The target is a bacterial HEPN domain-containing protein.

Target sequence: MDIQKVKNYWLEEAEDDLRVMYHLFESRDYSYALFFGHLTAEKILKALYVVRNKEHAPYSHNLERVAVLSGIELTDDMSSQLEKISRYNIESRYPDDMREFRKLCTEEFTQNEISQIEEIFKWVRSMLI

Starting nanobody (VHH), numbered sequentially like the target: EVQLVESGGGLVQPGGSLRLSCAASGRTDSINALGWFRQAPGKGRELVASINLDIDIPYYPDSVEGRFTISRDNAKRMVYLQMNSLRAEDTAVYYCAAKEGSGGVFQFNYWGQGTQVTVSS

A model of the two together, with the target as the first chain:
Amino acid sequence: MDIQKVKNYWLEEAEDDLRVMYHLFESRDYSYALFFGHLTAEKILKALYVVRNKEHAPYSHNLERVAVLSGIELTDDMSSQLEKISRYNIESRYPDDMREFRKLCTEEFTQNEISQIEEIFKWVRSMLI
Amino acid sequence: EVQLVESGGGLVQPGGSLRLSCAASGRTDSINALGWFRQAPGKGRELVASINLDIDIPYYPDSVEGRFTISRDNAKRMVYLQMNSLRAEDTAVYYCAAKEGSGGVFQFNYWGQGTQVTVSS
């Protein structure tokens, strides 16, 4: 397995999803913006997994699990943030949950969550060295 | 406490290129995002490029994607906008902008005075 090639796949996928997150925020599609924010976080954590474990990333959408498997020692605050962001995976939501989630996603709320996703992205990317 | 000064505007033919520069001065240590906006006569201000400095990934709206490129030189405290394949609808006053603090690439606190770009045959 070419570790660098597999790591770059996940990193480039994460960067693409980050750009989609920004496009969706500009078009005021706030819940979908956060869905792509969660994808960004998942994929950059998988890039770290590949670098740290020298194997393909696990089939998991649980951000805390991937972070721990990648050797990150999570504080309670970091664990809570990753759990919250994992909940932005709208593909697993029932229709009633989607309506409530869309109501939560005001412009101000979504901006704050994007800022947290950017911090996670920067933080995990710094570990890819 | 941050000052932004644009330069490089001018008259250019359709299909041509122009490079805008923005010099930043003052307390730039707290700046987390840079951007370029434009305003055509009688229209609102429109984002055309931005970049979060912490993650270094630019954002472009569809109207300029593939034609405009934001870049920077941290040592010189400069930000640039390379504009290629210019069209008449790109005619506007272009503003450099900066954001203090974290959060998004769409809300900006500091603005330059603008530089005119005119695309005309």
């Amino acid at each position: 397995m070419d570790i660098q090639k597999v790591k770059n796949y996940w990193l480039e996928e994460a960067e693409d999803d980050l750009r989609v997150m920004y496009h969706l925020f500009e078009s005021r599609d706030y819940s979908y913006a956060l869905f792509f924010g969660h994808l960004t976080a998942e994929k950059i954590l998988k890039a770290l997994y590949v670098v740290r474990n020298k194997e393909h990333a696990p089939y998991s959408h649980n951000l805390e699990r991937v972070a721990v498997l990648s050797g990150i020692e999570l504080t309670d605050d970091m664990s809570s943030q990753l759990e919250k962001i994992s909940r932005y995976n709208i593909e697993s939501r029932y229709p009633d949950d989607m309506r409530e989630f869309r109501k939560l996603c005001t412009e101000e709320f979504t901006q704050n969550e994007i800022s947290q996703i950017e911090e996670i992205f920067k933080w995990v990317r710094s570990m890819l060295i | 406490e941050v000052q932004l000064v644009e330069s490089g505007g001018g008259l250019v033919q359709p299909g041509g290129s122009l490079r805008l520069s923005c010099a930043a001065s003052g307390r730039t240590d707290s700046i987390n995002a840079l951007g370029w906006f434009r305003q055509a006569p009688g229209k609102g201000r429109e984002l055309v490029a931005s970049i979060n400095l912490d993650i270094d990934i630019p954002y472009y709206p569809d109207s300029v994607e593939g034609r405009f490129t934001i870049s920077r030189d941290n040592a010189k405290r400069m930000v640039y906008l390379q504009m290629n394949s210019l069209r008449a609808e790109d005619t506007a006053v272009y503003y450099c902008a900066a954001k203090e603090g974290s959060g998004g690439v769409f809300q900006f606190n500091y603005w330059g005075q603008g530089t005119q770009v005119t695309v005309s045959s």

All structures here were computed, and each outcome reflects a prediction about the interface rather than a measured affinity.

## Variant 1: positions 52, 54 and 107

With serine in place of both Asn52 and Asp54, and phenylalanine in place of Gln107, the nanobody was a poorer predicted binder than the starting design, which remained the baseline. In that design, Asn52 of CDR2 hydrogen-bonded to target Glu118, while Asp54 formed a salt bridge with target Lys122 and a backbone hydrogen bond with target Arg125. In CDR3, Gln107 hydrogen-bonded to target Gln111.

The variant could not be placed reliably on the target. Serine is short and uncharged, and phenylalanine has no polar group, so lost polar pairings were a plausible cause, though no single change could be blamed.

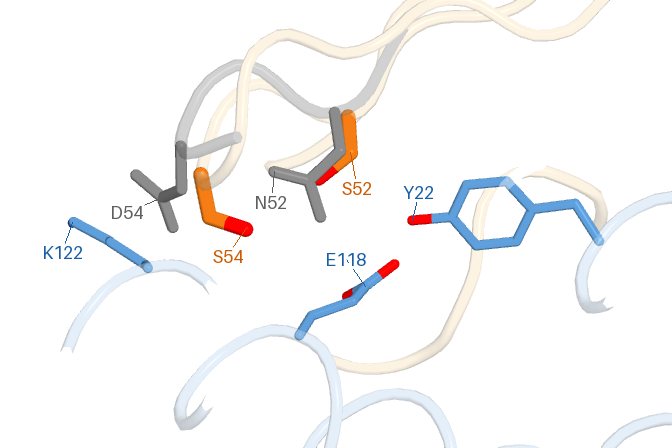
Serine in place of binder Asn52 and Asp54, with target Tyr22, Glu118 and Lys122; old side chains are gray, new ones orange and target residues blue. Only one of the repeated predictions is pictured each time, with dashes for its possible hydrogen bonds; the description keeps to bonds found in a majority of the models.

## Variant 2: position 101

Proline in place of Gly101 in CDR3 lowered predicted affinity, and the baseline was kept. The glycine had made no consistent contact with the target, and the variant's binding position was uncertain, so contacts did not explain the result. Proline restricts the backbone far more than glycine does and may have disturbed the loop in this sequence context.

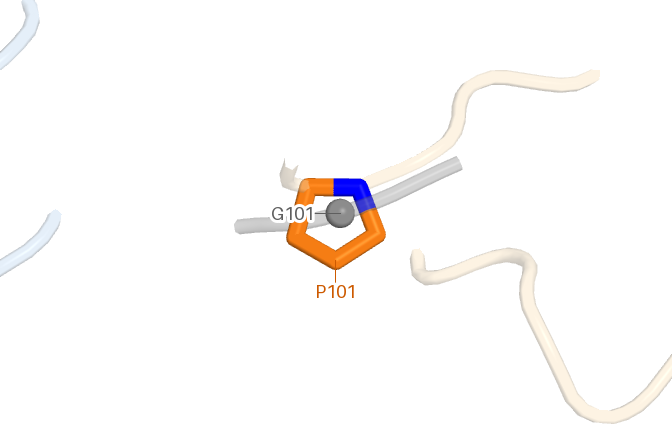
Proline in place of binder Gly101, overlaid on the earlier design's pose, with no target residue near enough to draw.

## Variant 3: positions 55 and 104

A variant with leucine in place of Ile55 and arginine in place of Gly104 was expected to be a weaker binder, and neither change was retained. Binder Ile55 had rested against target Leu18 and Phe121, with a backbone hydrogen bond to target Arg125. Binder Gly104 had only grazed target Ile114 and Glu118.

No dependable complex emerged. Leucine is as hydrophobic as isoleucine but branches differently, and arginine needs far more room than glycine, so either might have spoiled the fit.

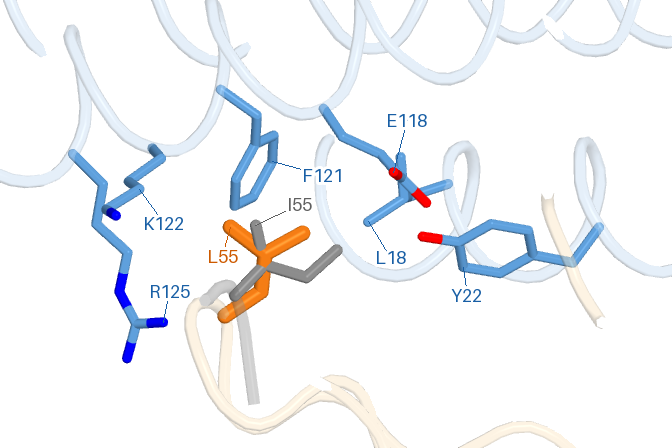
Leucine in place of binder Ile55, with target Leu18, Tyr22, Glu118, Phe121, Lys122 and Arg125.

## Variant 4: positions 55 and 59

Tyrosine in place of Ile55, together with leucine in place of Tyr59, gave a poorer predicted binder and left the baseline unchanged. Binder Tyr59 had lain against target Tyr22, His23 and Glu26 and hydrogen-bonded to the glutamate.

The variant's orientation was unresolved. Leucine offers neither the flat ring nor the hydroxyl of Tyr59, while tyrosine at 55 may have been too bulky beside target Leu18 and Phe121. The two effects could not be separated.

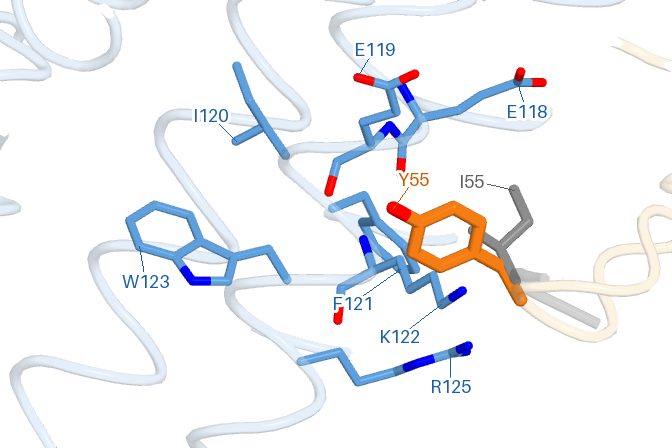
Tyrosine in place of binder Ile55, overlaid on the earlier design's pose, with target residues including Glu118, Phe121, Lys122 and Arg125.

## Variant 5: positions 59 and 104

Predicted affinity was lower with histidine in place of Tyr59 and alanine in place of Gly104, so both were dropped. Again the modelled placement was too uncertain to show new contacts. Histidine keeps an aromatic ring, but a smaller, more polar one that may not have covered target Tyr22 and His23 or reached target Glu26 as tyrosine had. The methyl group added at 104, close to the target surface, could also have contributed.

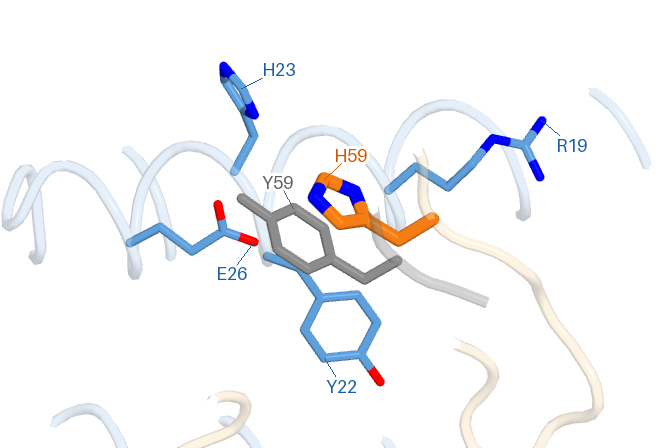
Histidine in place of binder Tyr59, with target Arg19, Tyr22, His23 and Glu26.

## Variant 6: position 55

Alanine in place of Ile55, made alone, was expected to give a weaker binder and was not kept. The variant had no well-defined position on the target. Alanine lacks most of the hydrocarbon that had met target Leu18 and Phe121, so lost packing was the likely cause. With the leucine and tyrosine variants, this suggested a need for isoleucine's size and shape, although those two had carried other changes.

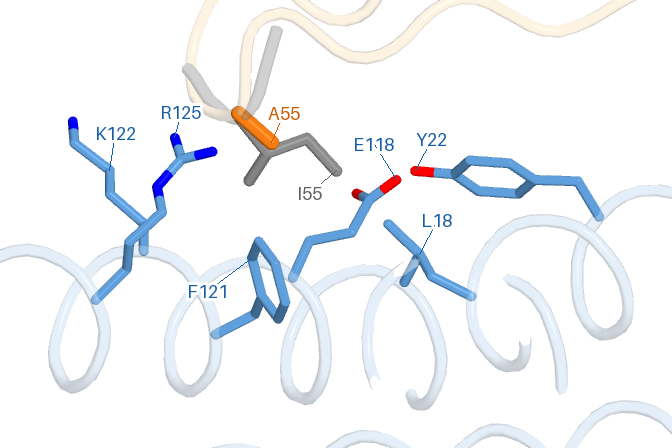
Alanine in place of binder Ile55, overlaid on the earlier design's pose, with target residues including Leu18, Phe121 and Arg125.

## Variant 7: positions 54 and 106

With asparagine in place of Asp54 and leucine in place of Phe106, the design was a poorer predicted binder, and the baseline stood. Binder Phe106 had nestled against target Tyr22, Phe25 and Glu26, a largely aromatic patch well suited to a ring.

No trustworthy arrangement was found for the variant. Each change kept something of the original: asparagine the shape without the charge that paired with target Lys122, and leucine the hydrophobicity without the ring. Either loss could have mattered.

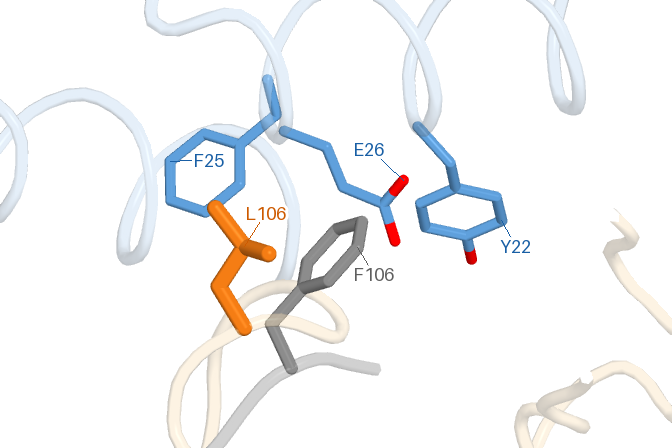
Leucine in place of binder Phe106, with target Tyr22, Phe25 and Glu26.

## Variant 8: position 100

Threonine in place of Glu100 raised predicted affinity, and this variant became the baseline. Neither residue at this CDR3 position touched the target consistently, so contacts did not account for the gain. Removing a negative charge may have helped near a target face rich in glutamates, or threonine may have supported the loop better.

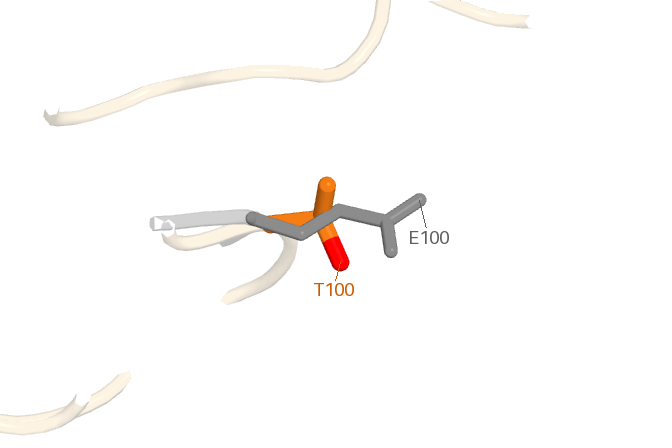
Threonine in place of binder Glu100, with no target residue near enough to draw.

## Variant 9: position 58

Threonine in place of Pro58 made a better predicted binder and was carried forward alongside Thr100. The proline had no lasting contact with the target, whereas Thr58 formed a backbone hydrogen bond with target Arg19. Replacing proline frees the backbone and restores its amide hydrogen, which may have let this part of CDR2 settle against the helix.

Other contacts shifted too. Binder Val105 gained packing against target Phe25, while binder Ile57 lost its contact with target Phe121. Binder Gly103 lost a backbone hydrogen bond to target Ser115, and binder Gln107 stopped packing against target Gln111. The gain therefore came with a broader adjustment of the interface.

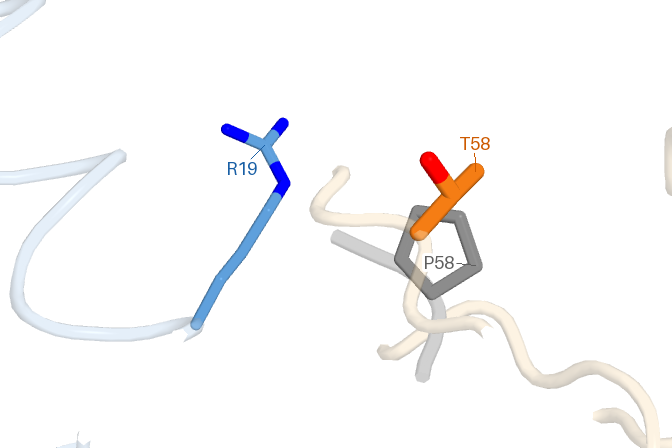
Threonine in place of binder Pro58, with target Arg19.

## Variant 10: positions 101 and 104

Predicted affinity was much lower with proline in place of both Gly101 and Gly104, and the pair was discarded. In the baseline, Gly101 had no regular target contact and Gly104 only brushed target Gln111. The variant could not be located on the target with confidence. With so little direct contact to lose, an unfavorable CDR3 shape seemed the more likely explanation.

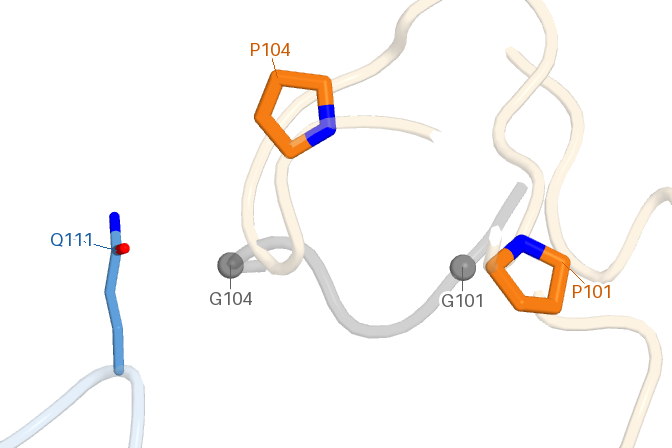
Proline in place of binder Gly101 and Gly104, overlaid on the earlier design's pose, with target Gln111.

## Variant 11: position 104

Proline in place of Gly104 alone left predicted affinity about the same, so the baseline did not change. The proline ring packed against target Gln111, which glycine had hardly reached, and binder Val105 also gained contact with that glutamine. The extra packing brought no clear benefit. It did show that Pro104 was tolerated, pointing to Pro101, alone or in combination, as the problem in variant 10.

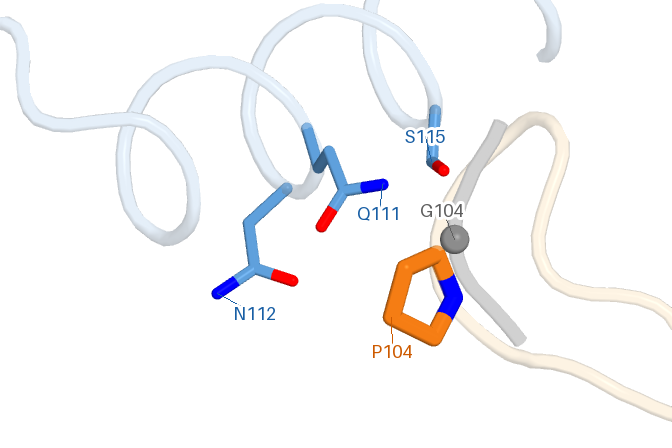
Proline in place of binder Gly104, with target Gln111, Asn112 and Ser115.

## Variant 12: positions 101, 103 and 104

Proline in place of Gly101, arginine in place of Gly103 and proline in place of Gly104 together gave a design expected to be a stronger binder. All three entered the baseline. Pro104 again packed against target Gln111, but neither Pro101 nor Arg103 held a contact with the target, whereas Gly103 had lightly touched target Ser115.

This design differed from variant 10 only by Arg103, so that change turned a large predicted loss into a gain when both prolines were present. The contacts did not show why. Arginine might have favored a loop shape compatible with the prolines, or offered long-range attraction to the target's acidic residues. It was not tested without them.

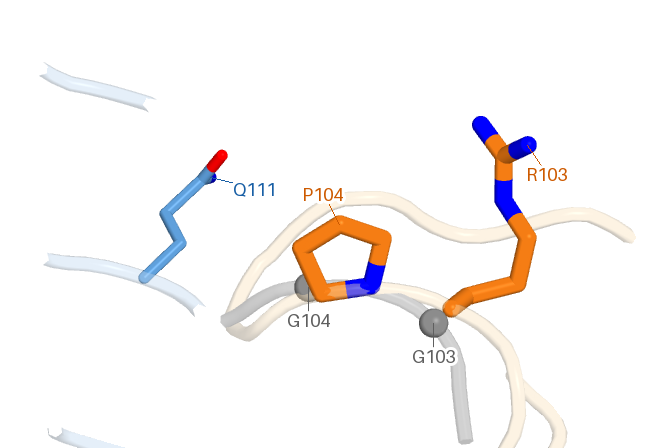
Arginine in place of binder Gly103 and proline in place of binder Gly104, with target Gln111.

## Variant 13: positions 58, 104 and 109

Alanine in place of Thr58, glycine in place of Pro104 and glutamine in place of Asn109 produced a far poorer predicted binder, and the baseline was retained. Thr58 had made the backbone hydrogen bond to target Arg19, Pro104 had leaned on target Gln111, and Asn109 had no persistent contact.

The variant's binding mode was indeterminate. Alanine can still make backbone hydrogen bonds but favors an extended strand less than threonine, and glycine both removed the ring at 104 and loosened the loop. These were plausible causes, but none was isolated.

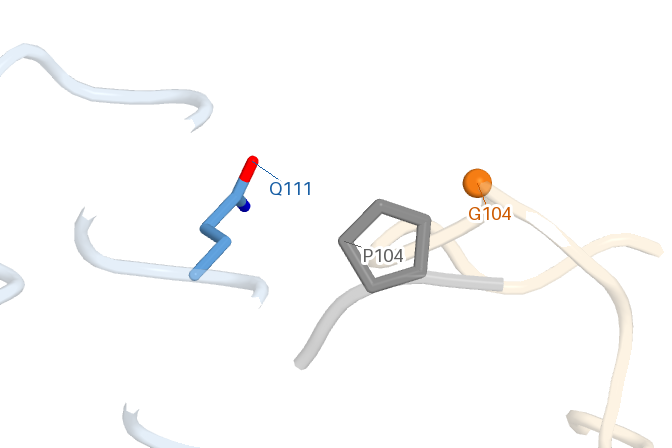
Glycine in place of binder Pro104, overlaid on the earlier design's pose, with target Gln111.

## Variant 14: positions 33 and 109

Predicted affinity was higher with serine in place of Ala33 and glutamine in place of Asn109, and both joined the baseline. Neither position, in CDR1 and CDR3 respectively, engaged the target steadily before or after. Any benefit was presumably indirect, perhaps through support of the loops, and could not be assigned to one change. The result did suggest that Gln109 was not the main liability in variant 13.

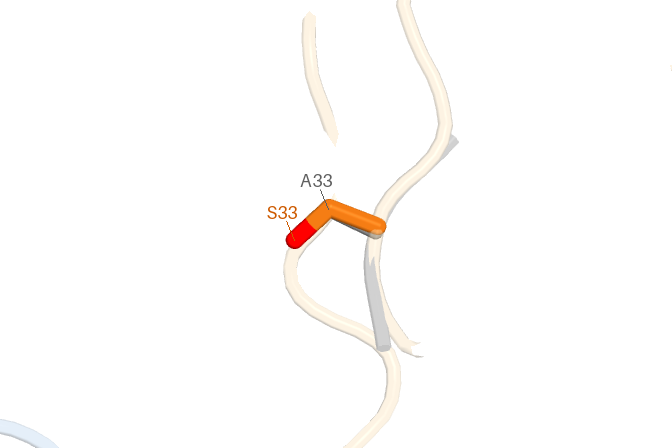
Serine in place of binder Ala33, with no target residue near enough to draw.

## Variant 15: position 52

With leucine in place of Asn52, the nanobody was expected to be a weaker binder, and asparagine was kept. Leucine packed against target Glu118 and Lys122 but could not make the hydrogen bond to Glu118. Binder Ile55 also lost its backbone hydrogen bond to target Arg125. Nonpolar contact apparently did not compensate for hydrogen bonding on this charged surface, a reading consistent with variant 1, where serine may have been too short.

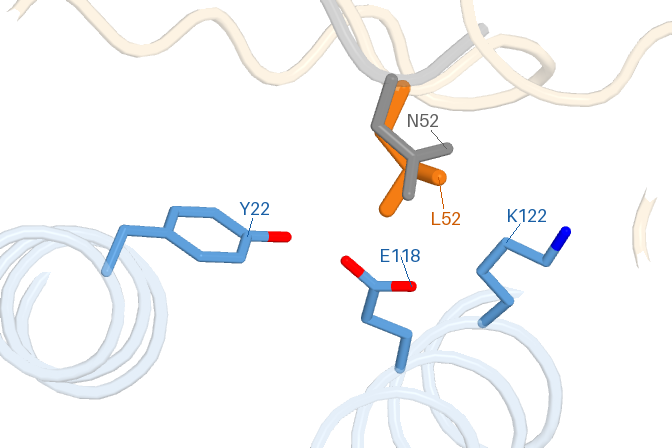
Leucine in place of binder Asn52, with target Tyr22, Glu118 and Lys122.

## The resulting design and the target's preferences

Variant 14 was the best design overall and a far better predicted binder than the start, although its modelled interface was only moderately confident. It carried Ser33, Thr58, Thr100, Pro101, Arg103, Pro104 and Gln109.

Final sequence: EVQLVESGGGLVQPGGSLRLSCAASGRTDSINSLGWFRQAPGKGRELVASINLDIDITYYPDSVEGRFTISRDNAKRMVYLQMNSLRAEDTAVYYCAAKTPSRPVFQFQYWGQGTQVTVSS

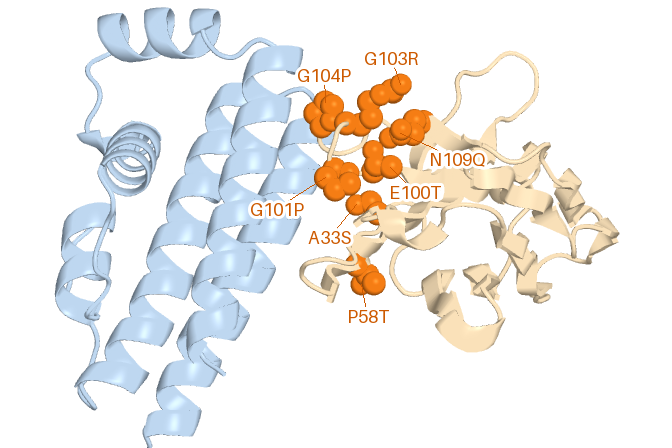
The whole final complex, with the target pale blue, the binder pale orange and side chains that differ from the start as orange spheres.

The predictions favored a CDR2 that matched both the charged and the hydrophobic parts of this helical site. Binder Asn52 supplied a hydrogen bond to target Glu118, and binder Asp54 an acidic partner for target Lys122, despite lying near the like charge of target Glu119. Branched hydrophobic side chains suited binder positions 55 and 57: Ile55 ended against target Phe121 and Lys122, and Ile57, which was never varied, against target Glu15, Leu18 and Arg19. Threonine was preferred to proline at binder position 58, where a backbone hydrogen bond reached target Arg19.

Aromatic rings appeared to suit binder positions 59 and 106, which shared target Tyr22 and Glu26 and extended to target His23 and Phe25 respectively, though each was only replaced alongside another change. Binder Pro104, Val105 and Gln107 gathered around target Gln111, with the valine also meeting target Tyr22 and Ile114 and making backbone hydrogen bonds to target Gln111 and Ser115.

On the binder, the predictions argued most directly against leucine at 52, alanine at 55, a return to glutamate at 100, and Pro101 without its partners. They favored keeping the polar and aromatic anchors intact and treating Pro101, Arg103 and Pro104 as a unit.